Scientist: The target is phosphoribosyl-ATP pyrophosphatase from Eubacteriales: MNQNNVIKDLYEIIEDRKINPGENSYTSYLFEKGLDKILKKVGEECSEVIIGSKNNNKNEIIYEISDLIYHILVLMVEQNIKLEDIEKELSKRREKTGNKKPERIGVDKNS

The starting nanobody, numbered sequentially rather than by an antibody scheme, is: DVQLVESGGGLVQPGGSLRLSCAASESYNISGQMAWYRQGPGEQRELVAVIEKDPDIYYADSVKGRFTISRDNAKNMVYLLMSNLRPEDTAVYYCNRGLSGPWGQGTQVTVSS

Predicted complex (target, then binder):
């Protein structure tokens, strides 16, 4: 399976926008406004995911989830949280639950 | 599928005014954050103005006091009223939700005597 590095690539772009604010990008604008603005955007995008889901609009859900992920990455950069920190935590949780794989009797789908 | 269409650009003399329009398709929600950007010749695209859901409005320092962003939800339109235009305002202007692309064709504004 080819590794998709889109999230990692996006994180690195966001870091660069914090270091190079003279580009007048949307990301640089968020860092200029600071933590409270970034947190407000995270909350707003989360609400839009809920609304899109209640409306059963797949394209809107995908859009709003992508926006939420983007703003979470901005928050992580603002707070010096690395992608590796999140991966380590999630790996730890998966390891605790063990490797529980379905032992279905030759059936690949639910009935 | 084109979701946002910019218009209203043109040739104007220094000190003049223009109103740019951003027409959104019916399925495009403009009630959240919307923004105007511009890209001058040989320059990177830069943020010009942002209108937030809580009608907070932000302007780049270079345009503050001269440009006004607004929105009409009933018409599904976003506007940028530009006054006291200067040659340095010459650019292609784009509207967007504030994230990176995709970008439309934009609308050309040229300020020249």
């Amino acid at each position: 399976m080819n590794q998709n590095n889109v999230i990692k690539d996006l994180y690195e772009i966001i870091e660069d926008r914090k270091i190079n604010p003279g580009e007048n990008s949307y990301t640089s604008y968020l860092f200029e406004k600071g933590l409270d603005k970034i947190l407000k955007k995270v909350g707003e995008e989360c609400s839009e995911v809920i609304i899109g889901s209640k409306n059963n609009n797949k394209n809107e859900i995908i859009y709003e989830i992508s926006d939420l992920i983007y703003h979470i990455l901005v928050l992580m950069v603002e707070q010096n949280i690395k992608l590796e920190d999140i991966e380590k935590e999630l790996s730890k949780r998966r390891e605790k639950t063990g490797n529980k794989k379905p032992e279905r009797i030759g059936v690949d789908k639910n009935s | 599928d084109v979701q946002l269409v910019e218009s209203g650009g043109g040739l104007v003399q220094p000190g003049g005014s223009l109103r740019l329009s951003c027409a959104a398709s019916e399925s495009y929600n403009i009630s959240g954050q919307m923004a105007w950007y511009r890209q001058g010749p040989g320059e990177q695209r830069e943020l010009v103005a942002v209108i937030e859901k809580d009608p907070d409005i932000y302007y780049a320092d270079s345009v503050k006091g001269r440009f006004t962003i607004s929105r009409d939800n009933a018409k599904n339109m976003v506007y940028l009223l530009m006054s006291n235009l200067r040659p340095e305002d010459t650019a292609v202007y784009y509207c967007n939700r504030g994230l990176s692309g995709p970008w439309g064709q934009g609308t050309q504004v040229t300020v020249s005597s």

Colleague: Every structure and outcome here is a computed prediction, not a laboratory measurement.

Scientist: The first trial edits the binder with p.Tyr58Phe and p.Gly98Leu. What happens?

Colleague: The pair is predicted to be harmless, with no gain, so the starting design remains the parent, our running best. Binder Phe58 keeps the tyrosine's contact with target Tyr29 and adds Asn24. Binder Leu98 rests against target Tyr26, which glycine only grazed, and its backbone hydrogen-bonds to target Tyr63. But the pose shifts and binder Arg97 loses its salt bridge to target Glu64, so gains and losses may cancel.

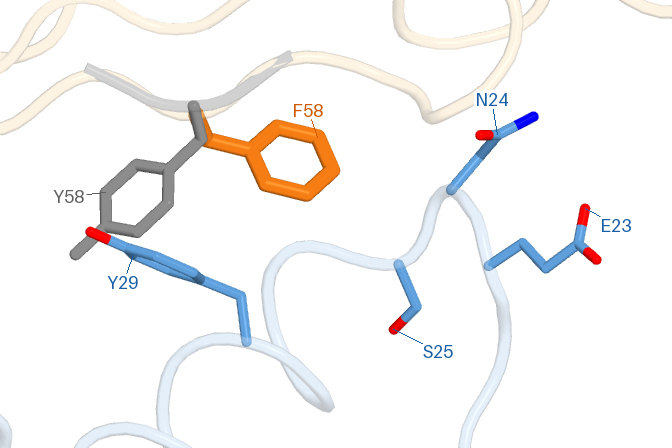
p.Tyr58Phe near target Asn24 and Tyr29, with the old binder laid onto the new pose (old side chain gray, new orange, target blue). In every panel, a dashed line is a polar contact in that particular model; the discussion ignores those that don't recur across predictions.

Scientist: What about p.Leu99Arg, in CDR3?

Colleague: That is a predicted gain and becomes the parent. Leucine touched target Tyr26, Asp67 and Tyr70, while arginine keeps just the tyrosines. A positive charge may suit the acidic surroundings, but the contacts alone don't explain the gain.

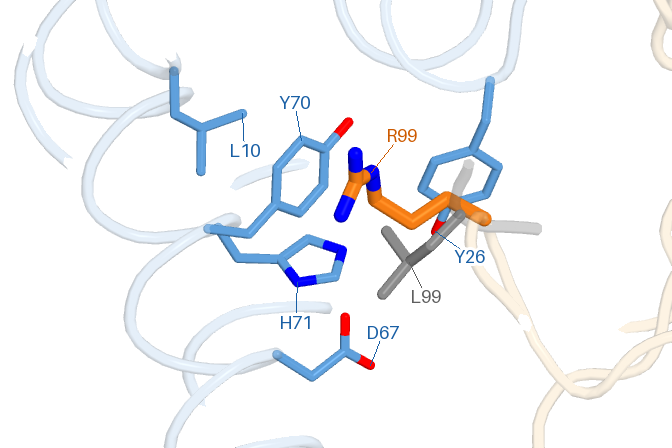
p.Leu99Arg beside target Tyr26, Asp67 and Tyr70.

Scientist: And p.Asp54Phe, p.Asp56Arg, p.Tyr58Asn and p.Arg97Val together?

Colleague: The calculation strongly disfavors them. In the parent, binder Asp54, Asp56 and Arg97 form salt bridges with target Lys40, Lys37 and Glu64 respectively, and binder Tyr58 meets target Tyr29. The variant cannot be placed reliably. Disrupted charge pairing is a plausible cause, though no single edit can be blamed.

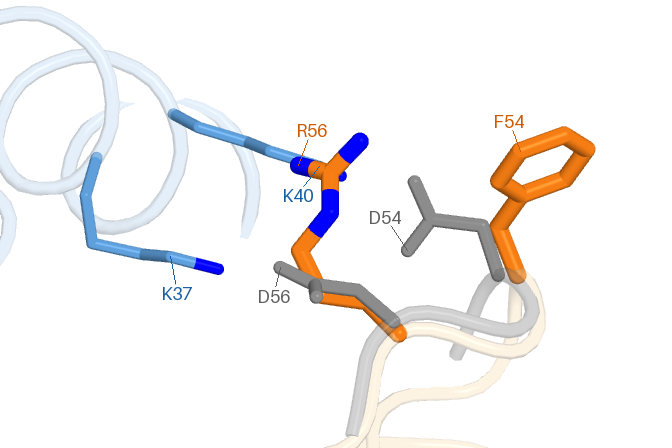
p.Asp54Phe and p.Asp56Arg laid onto the parent's pose, near target Lys37 and Lys40.

Scientist: How do p.Gln33Asp, p.Tyr58Met, p.Gly98Leu and p.Ser100Thr fare?

Colleague: Together they are predicted to boost binding, and all are carried forward. In CDR1, position 33 trades a hydrogen bond to target Tyr26 for a salt bridge to Lys41, despite the target's nearby Glu45 and Asp67. Binder Met58 touches target Asn24 as well as Tyr29, binder Leu98 gains target Tyr26, and binder Thr100 makes no lasting contact. The pose shifts, bringing binder Val50 and Glu52 against target Tyr26. The credit belongs to the group.

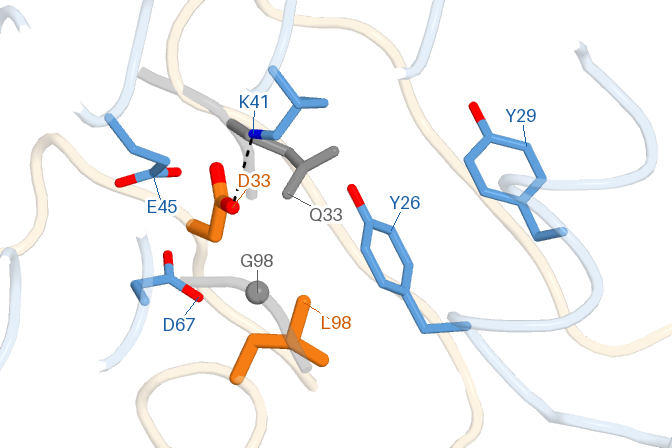
p.Gln33Asp and p.Gly98Leu with target Tyr26, Lys41, Glu45 and Asp67.

Scientist: What does p.Glu52Trp do in CDR2?

Colleague: It brings a large predicted loss. The glutamate hydrogen-bonded to target Tyr26, paired with Lys37 and lay against Lys41. With tryptophan, no dependable binding arrangement emerges. A bulky neutral ring probably cannot replace an acid between these lysines.

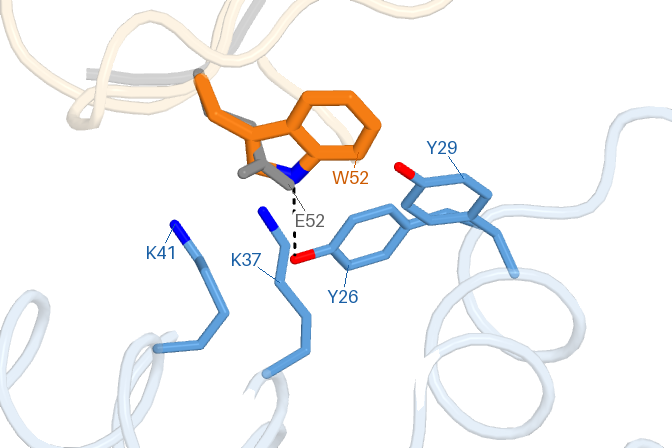
p.Glu52Trp among target Tyr26, Tyr29, Lys37 and Lys41.

Scientist: How about p.Asn29Val with p.Lys53Arg?

Colleague: The calculation favors the pair, making this the parent. Binder Arg53 keeps lysine's salt bridge to target Glu48 and adds Glu64, perhaps because its broad charged group can span both. Binder position 29 stays marginal, skimming target Tyr63 instead of Glu60, but its neighbor Tyr28 settles against target Asn59, Glu60 and Tyr63. Either edit could be responsible.

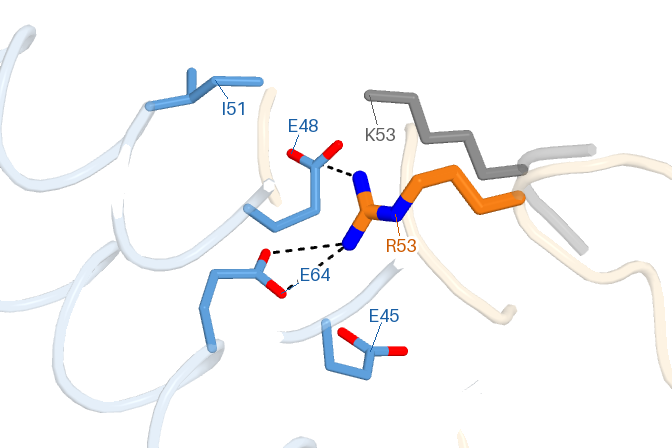
p.Lys53Arg near target Glu45, Glu48 and Glu64.

Scientist: And p.Gly101Ser?

Colleague: It is predicted to be helpful and joins the parent. Neither residue has a stable contact with the target, so the contacts offer no explanation. Serine might restrain CDR3, but that is conjecture.

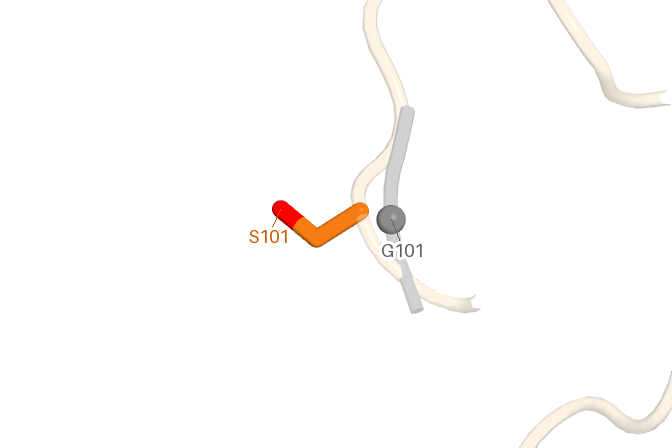
p.Gly101Ser, with no target residue close enough to draw.

Scientist: What comes of p.Arg99Gly?

Colleague: It is predicted to diminish binding sharply. In this parent, binder Arg99 forms a salt bridge with target Asp67 and leans on Tyr70. Glycine does neither, suggesting that the side chain's charge, reach or both matter.

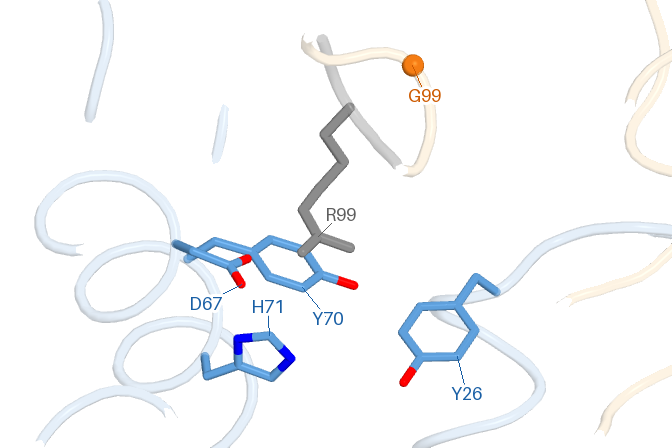
p.Arg99Gly beside target Tyr26, Asp67 and Tyr70.

Scientist: Suppose the trial combines p.Tyr28Thr, p.Glu52Gly, p.Arg53His and p.Ile57Leu?

Colleague: The predicted loss is large. Binder Thr28 gives up target Asn59, Glu60 and Tyr63, and binder Gly52 gives up target Tyr26, Lys37 and Lys41. Binder His53 hydrogen-bonds to target Glu44 and Glu48 but lacks arginine's salt bridges. Binder position 57 still only brushes target Tyr29. Several losses probably add up.

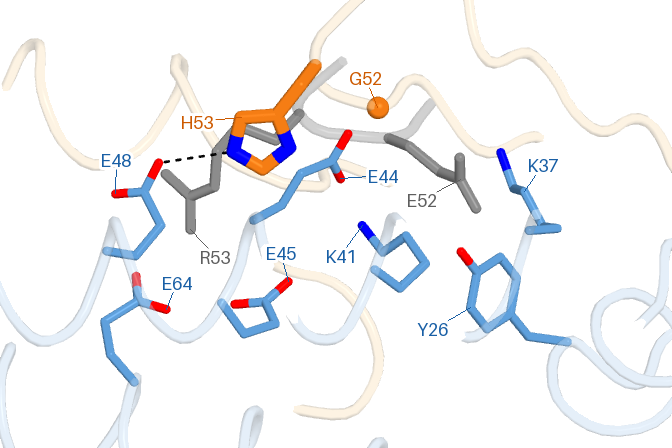
p.Arg53His and p.Glu52Gly with target Tyr26, Lys37, Glu44, Glu48 and Glu64.

Scientist: What of p.Tyr28Phe, p.Asp33Glu, p.Leu98Ile and p.Pro102Leu?

Colleague: This set is disfavored by the calculation. Binder positions 28, 98 and 102 keep their contacts. The longer Glu33 still pairs with target Lys41, but now lies near the target's Glu44 and Asp67 as well as Glu45. Repulsion could outweigh the salt bridges gained by binder Glu52 and Arg53, although the trial doesn't isolate it.

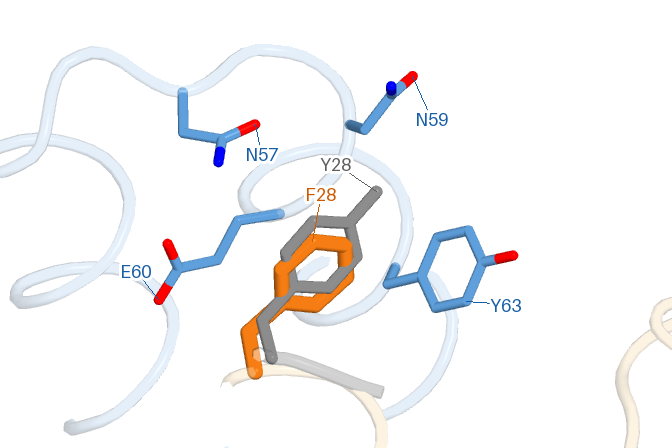
p.Tyr28Phe beside target Asn59, Glu60 and Tyr63.

Scientist: And p.Asp33Thr with p.Arg97Lys?

Colleague: They are predicted to be very harmful. Binder Thr33 offers target Lys41 a hydrogen bond in place of a salt bridge. Binder Lys97 still touches target Tyr63 but, although positive, loses the bridges to Glu64 and Asp67. Binder Arg99 also lets go of target Asp67 and Tyr70. The charge network seems to weaken, through either edit or both.

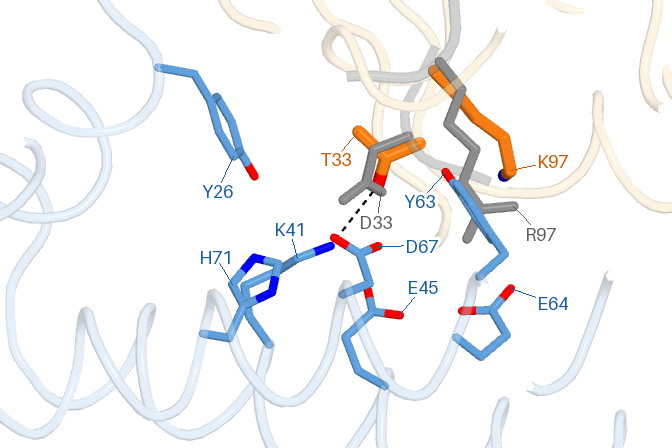
p.Asp33Thr and p.Arg97Lys with target Lys41, Tyr63, Glu64 and Asp67.

Scientist: What does p.Arg97Tyr do alone?

Colleague: The calculation heavily disfavors it. Tyrosine preserves the contact with target Tyr63 but cannot form salt bridges with Glu64 and Asp67. Together with the lysine variant, this suggests the position needs a positive group that actually engages those acids.

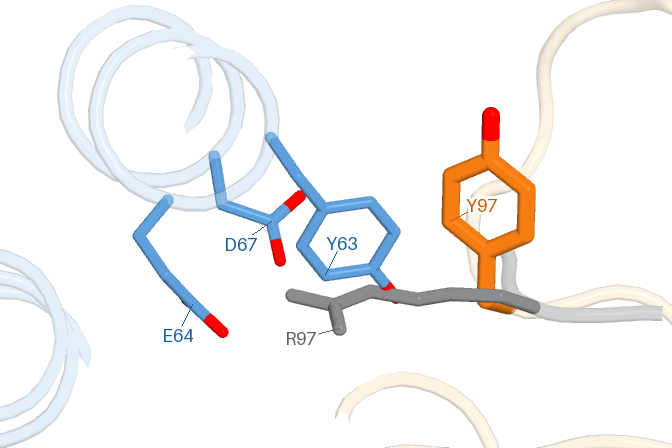
p.Arg97Tyr near target Tyr63, Glu64 and Asp67.

Scientist: How does p.Tyr28Asp fare?

Colleague: It is predicted to diminish binding. The CDR1 ring lay across target Asn59, Glu60 and Tyr63, whereas aspartate holds none of them. It is probably too short, and target Glu60 may repel it. Binder Arg97 also loses its bridge to target Asp67.

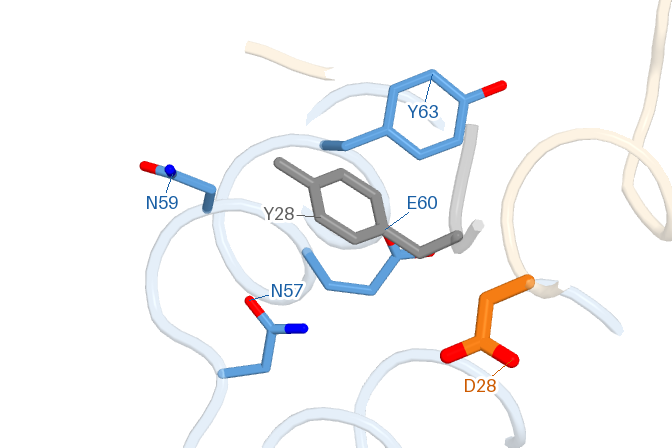
p.Tyr28Asp with target Asn59, Glu60 and Tyr63.

Scientist: What about p.Asp54Lys?

Colleague: The edit is predicted to be harmless, and the parent stays. Aspartate paired with target Lys40 but sat near the like-charged Glu44. Lysine simply rests against that glutamate, so losing an attraction and a repulsion together may even out.

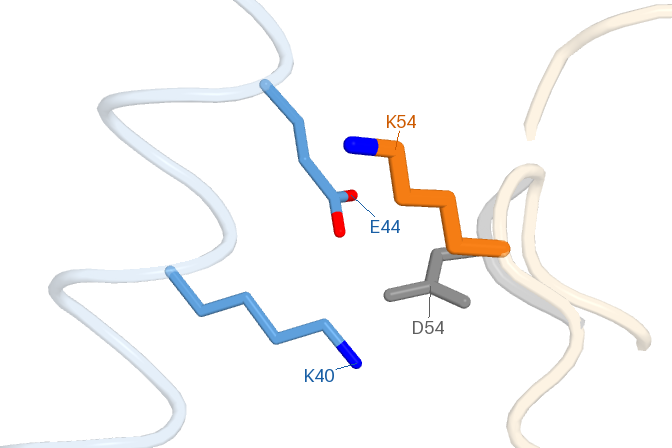
p.Asp54Lys near target Lys40 and Glu44.

Scientist: And p.Thr100Ile?

Colleague: That gives a predicted loss. In this parent, binder Thr100 sits against target Tyr63, which isoleucine hardly reaches. Threonine's smaller size or its hydroxyl may suit this part of CDR3 better.

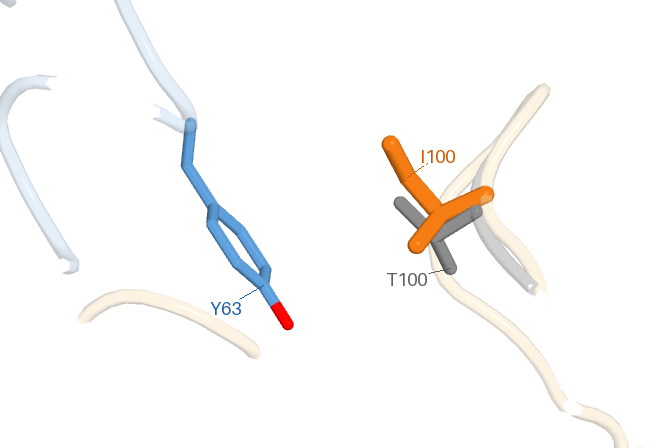
p.Thr100Ile beside target Tyr63.

Scientist: What happens with p.Pro55Gly?

Colleague: The calculation is indifferent, so the edit is not kept. Neither residue holds a contact with the target from this CDR2 position. Binder Arg53 gains a salt bridge to target Glu45, without evident benefit.

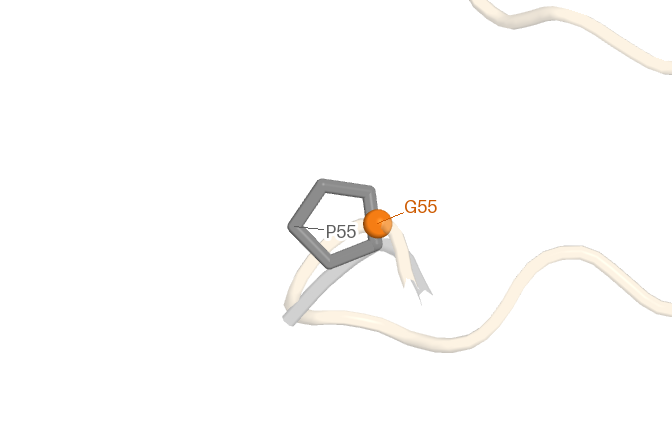
p.Pro55Gly, with no target residue within drawing range.

Scientist: How about p.Tyr28Leu?

Colleague: It is predicted to be harmful. Leucine retains target Glu60 but misses Asn59 and Tyr63, and binder Arg97 again loses its bridge to target Asp67. Hydrophobicity alone seems insufficient, and the breadth of a ring probably matters.

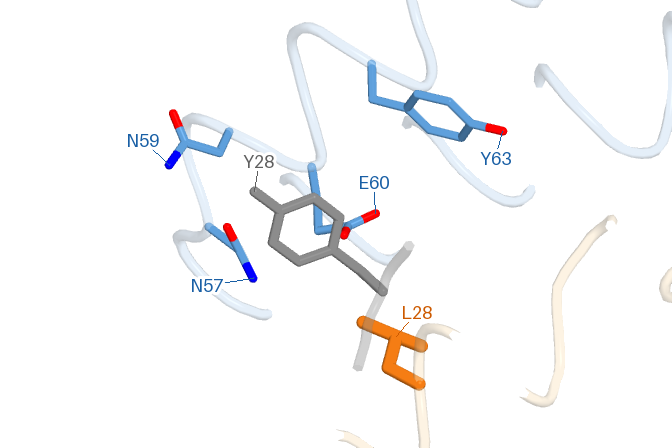
p.Tyr28Leu near target Asn59, Glu60 and Tyr63.

Scientist: And p.Asp54Gly?

Colleague: Predicted binding is about the same, leaving the parent in place. Glycine drops both the salt bridge to target Lys40 and the like charge near Glu44. As with lysine, the aspartate appears dispensable.

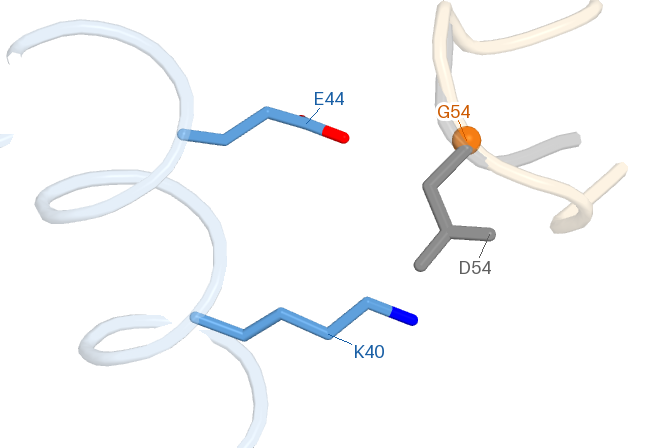
p.Asp54Gly with target Lys40 and Glu44.

Scientist: What does p.Ile57Phe do?

Colleague: It brings neither a predicted gain nor a loss, and is not carried forward. Both side chains only skim target Tyr29, so the extra bulk apparently finds little to engage.

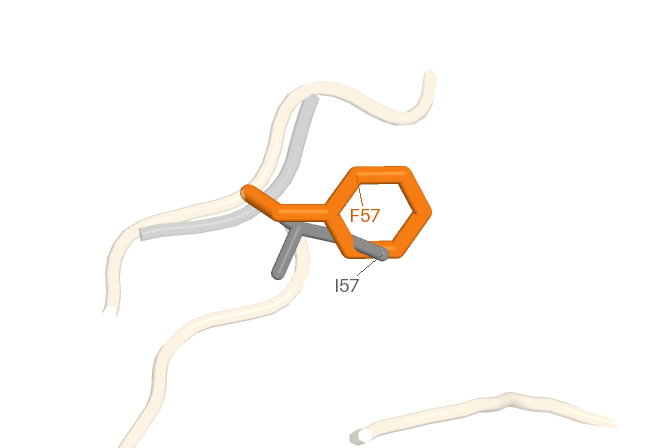
p.Ile57Phe, with no target residue near enough to show.

Scientist: Which design is best overall?

Colleague: The one carrying p.Asn29Val, p.Gln33Asp, p.Lys53Arg, p.Tyr58Met, p.Gly98Leu, p.Leu99Arg, p.Ser100Thr and p.Gly101Ser. It shows a large predicted gain over the start, with a confidently modelled interface.

Its sequence is: DVQLVESGGGLVQPGGSLRLSCAASESYVISGDMAWYRQGPGEQRELVAVIERDPDIMYADSVKGRFTISRDNAKNMVYLLMSNLRPEDTAVYYCNRLRTSPWGQGTQVTVSS

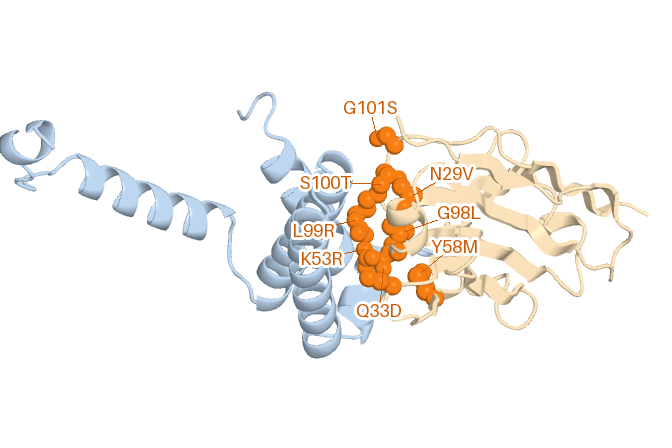
The final complex, with the target pale blue, the binder pale orange and side chains that differ from the start as orange spheres.

Scientist: So what does this target want from a binder?

Colleague: The predictions favor matching its separate charged patches. Binder Arg53, Arg97 and Arg99 face the target's acidic Glu48, Glu64 and Asp67, while binder Asp33, Glu52 and Asp56 face its basic Lys37, Lys40 and Lys41. Single edits make the strongest case for binder Glu52, Arg97 and Arg99; support for the others comes from combinations.

They also favor covering the target's tyrosines: an aromatic ring at binder position 28 and threonine at 100 against target Tyr63 and, less certainly, binder Met58 and Leu98 against target Tyr26. Serine is preferred to glycine at binder position 101 for reasons the contacts don't reveal, while positions 54, 55 and 57 tolerate the single edits tried.

On the binder, the calculations argue against a bulky neutral residue at 52, removing arginine from 97 or 99, losing the ring at 28, or isoleucine at 100. Even conservative swaps at 33 and 97 deserve caution, since each appears in a disfavored combination.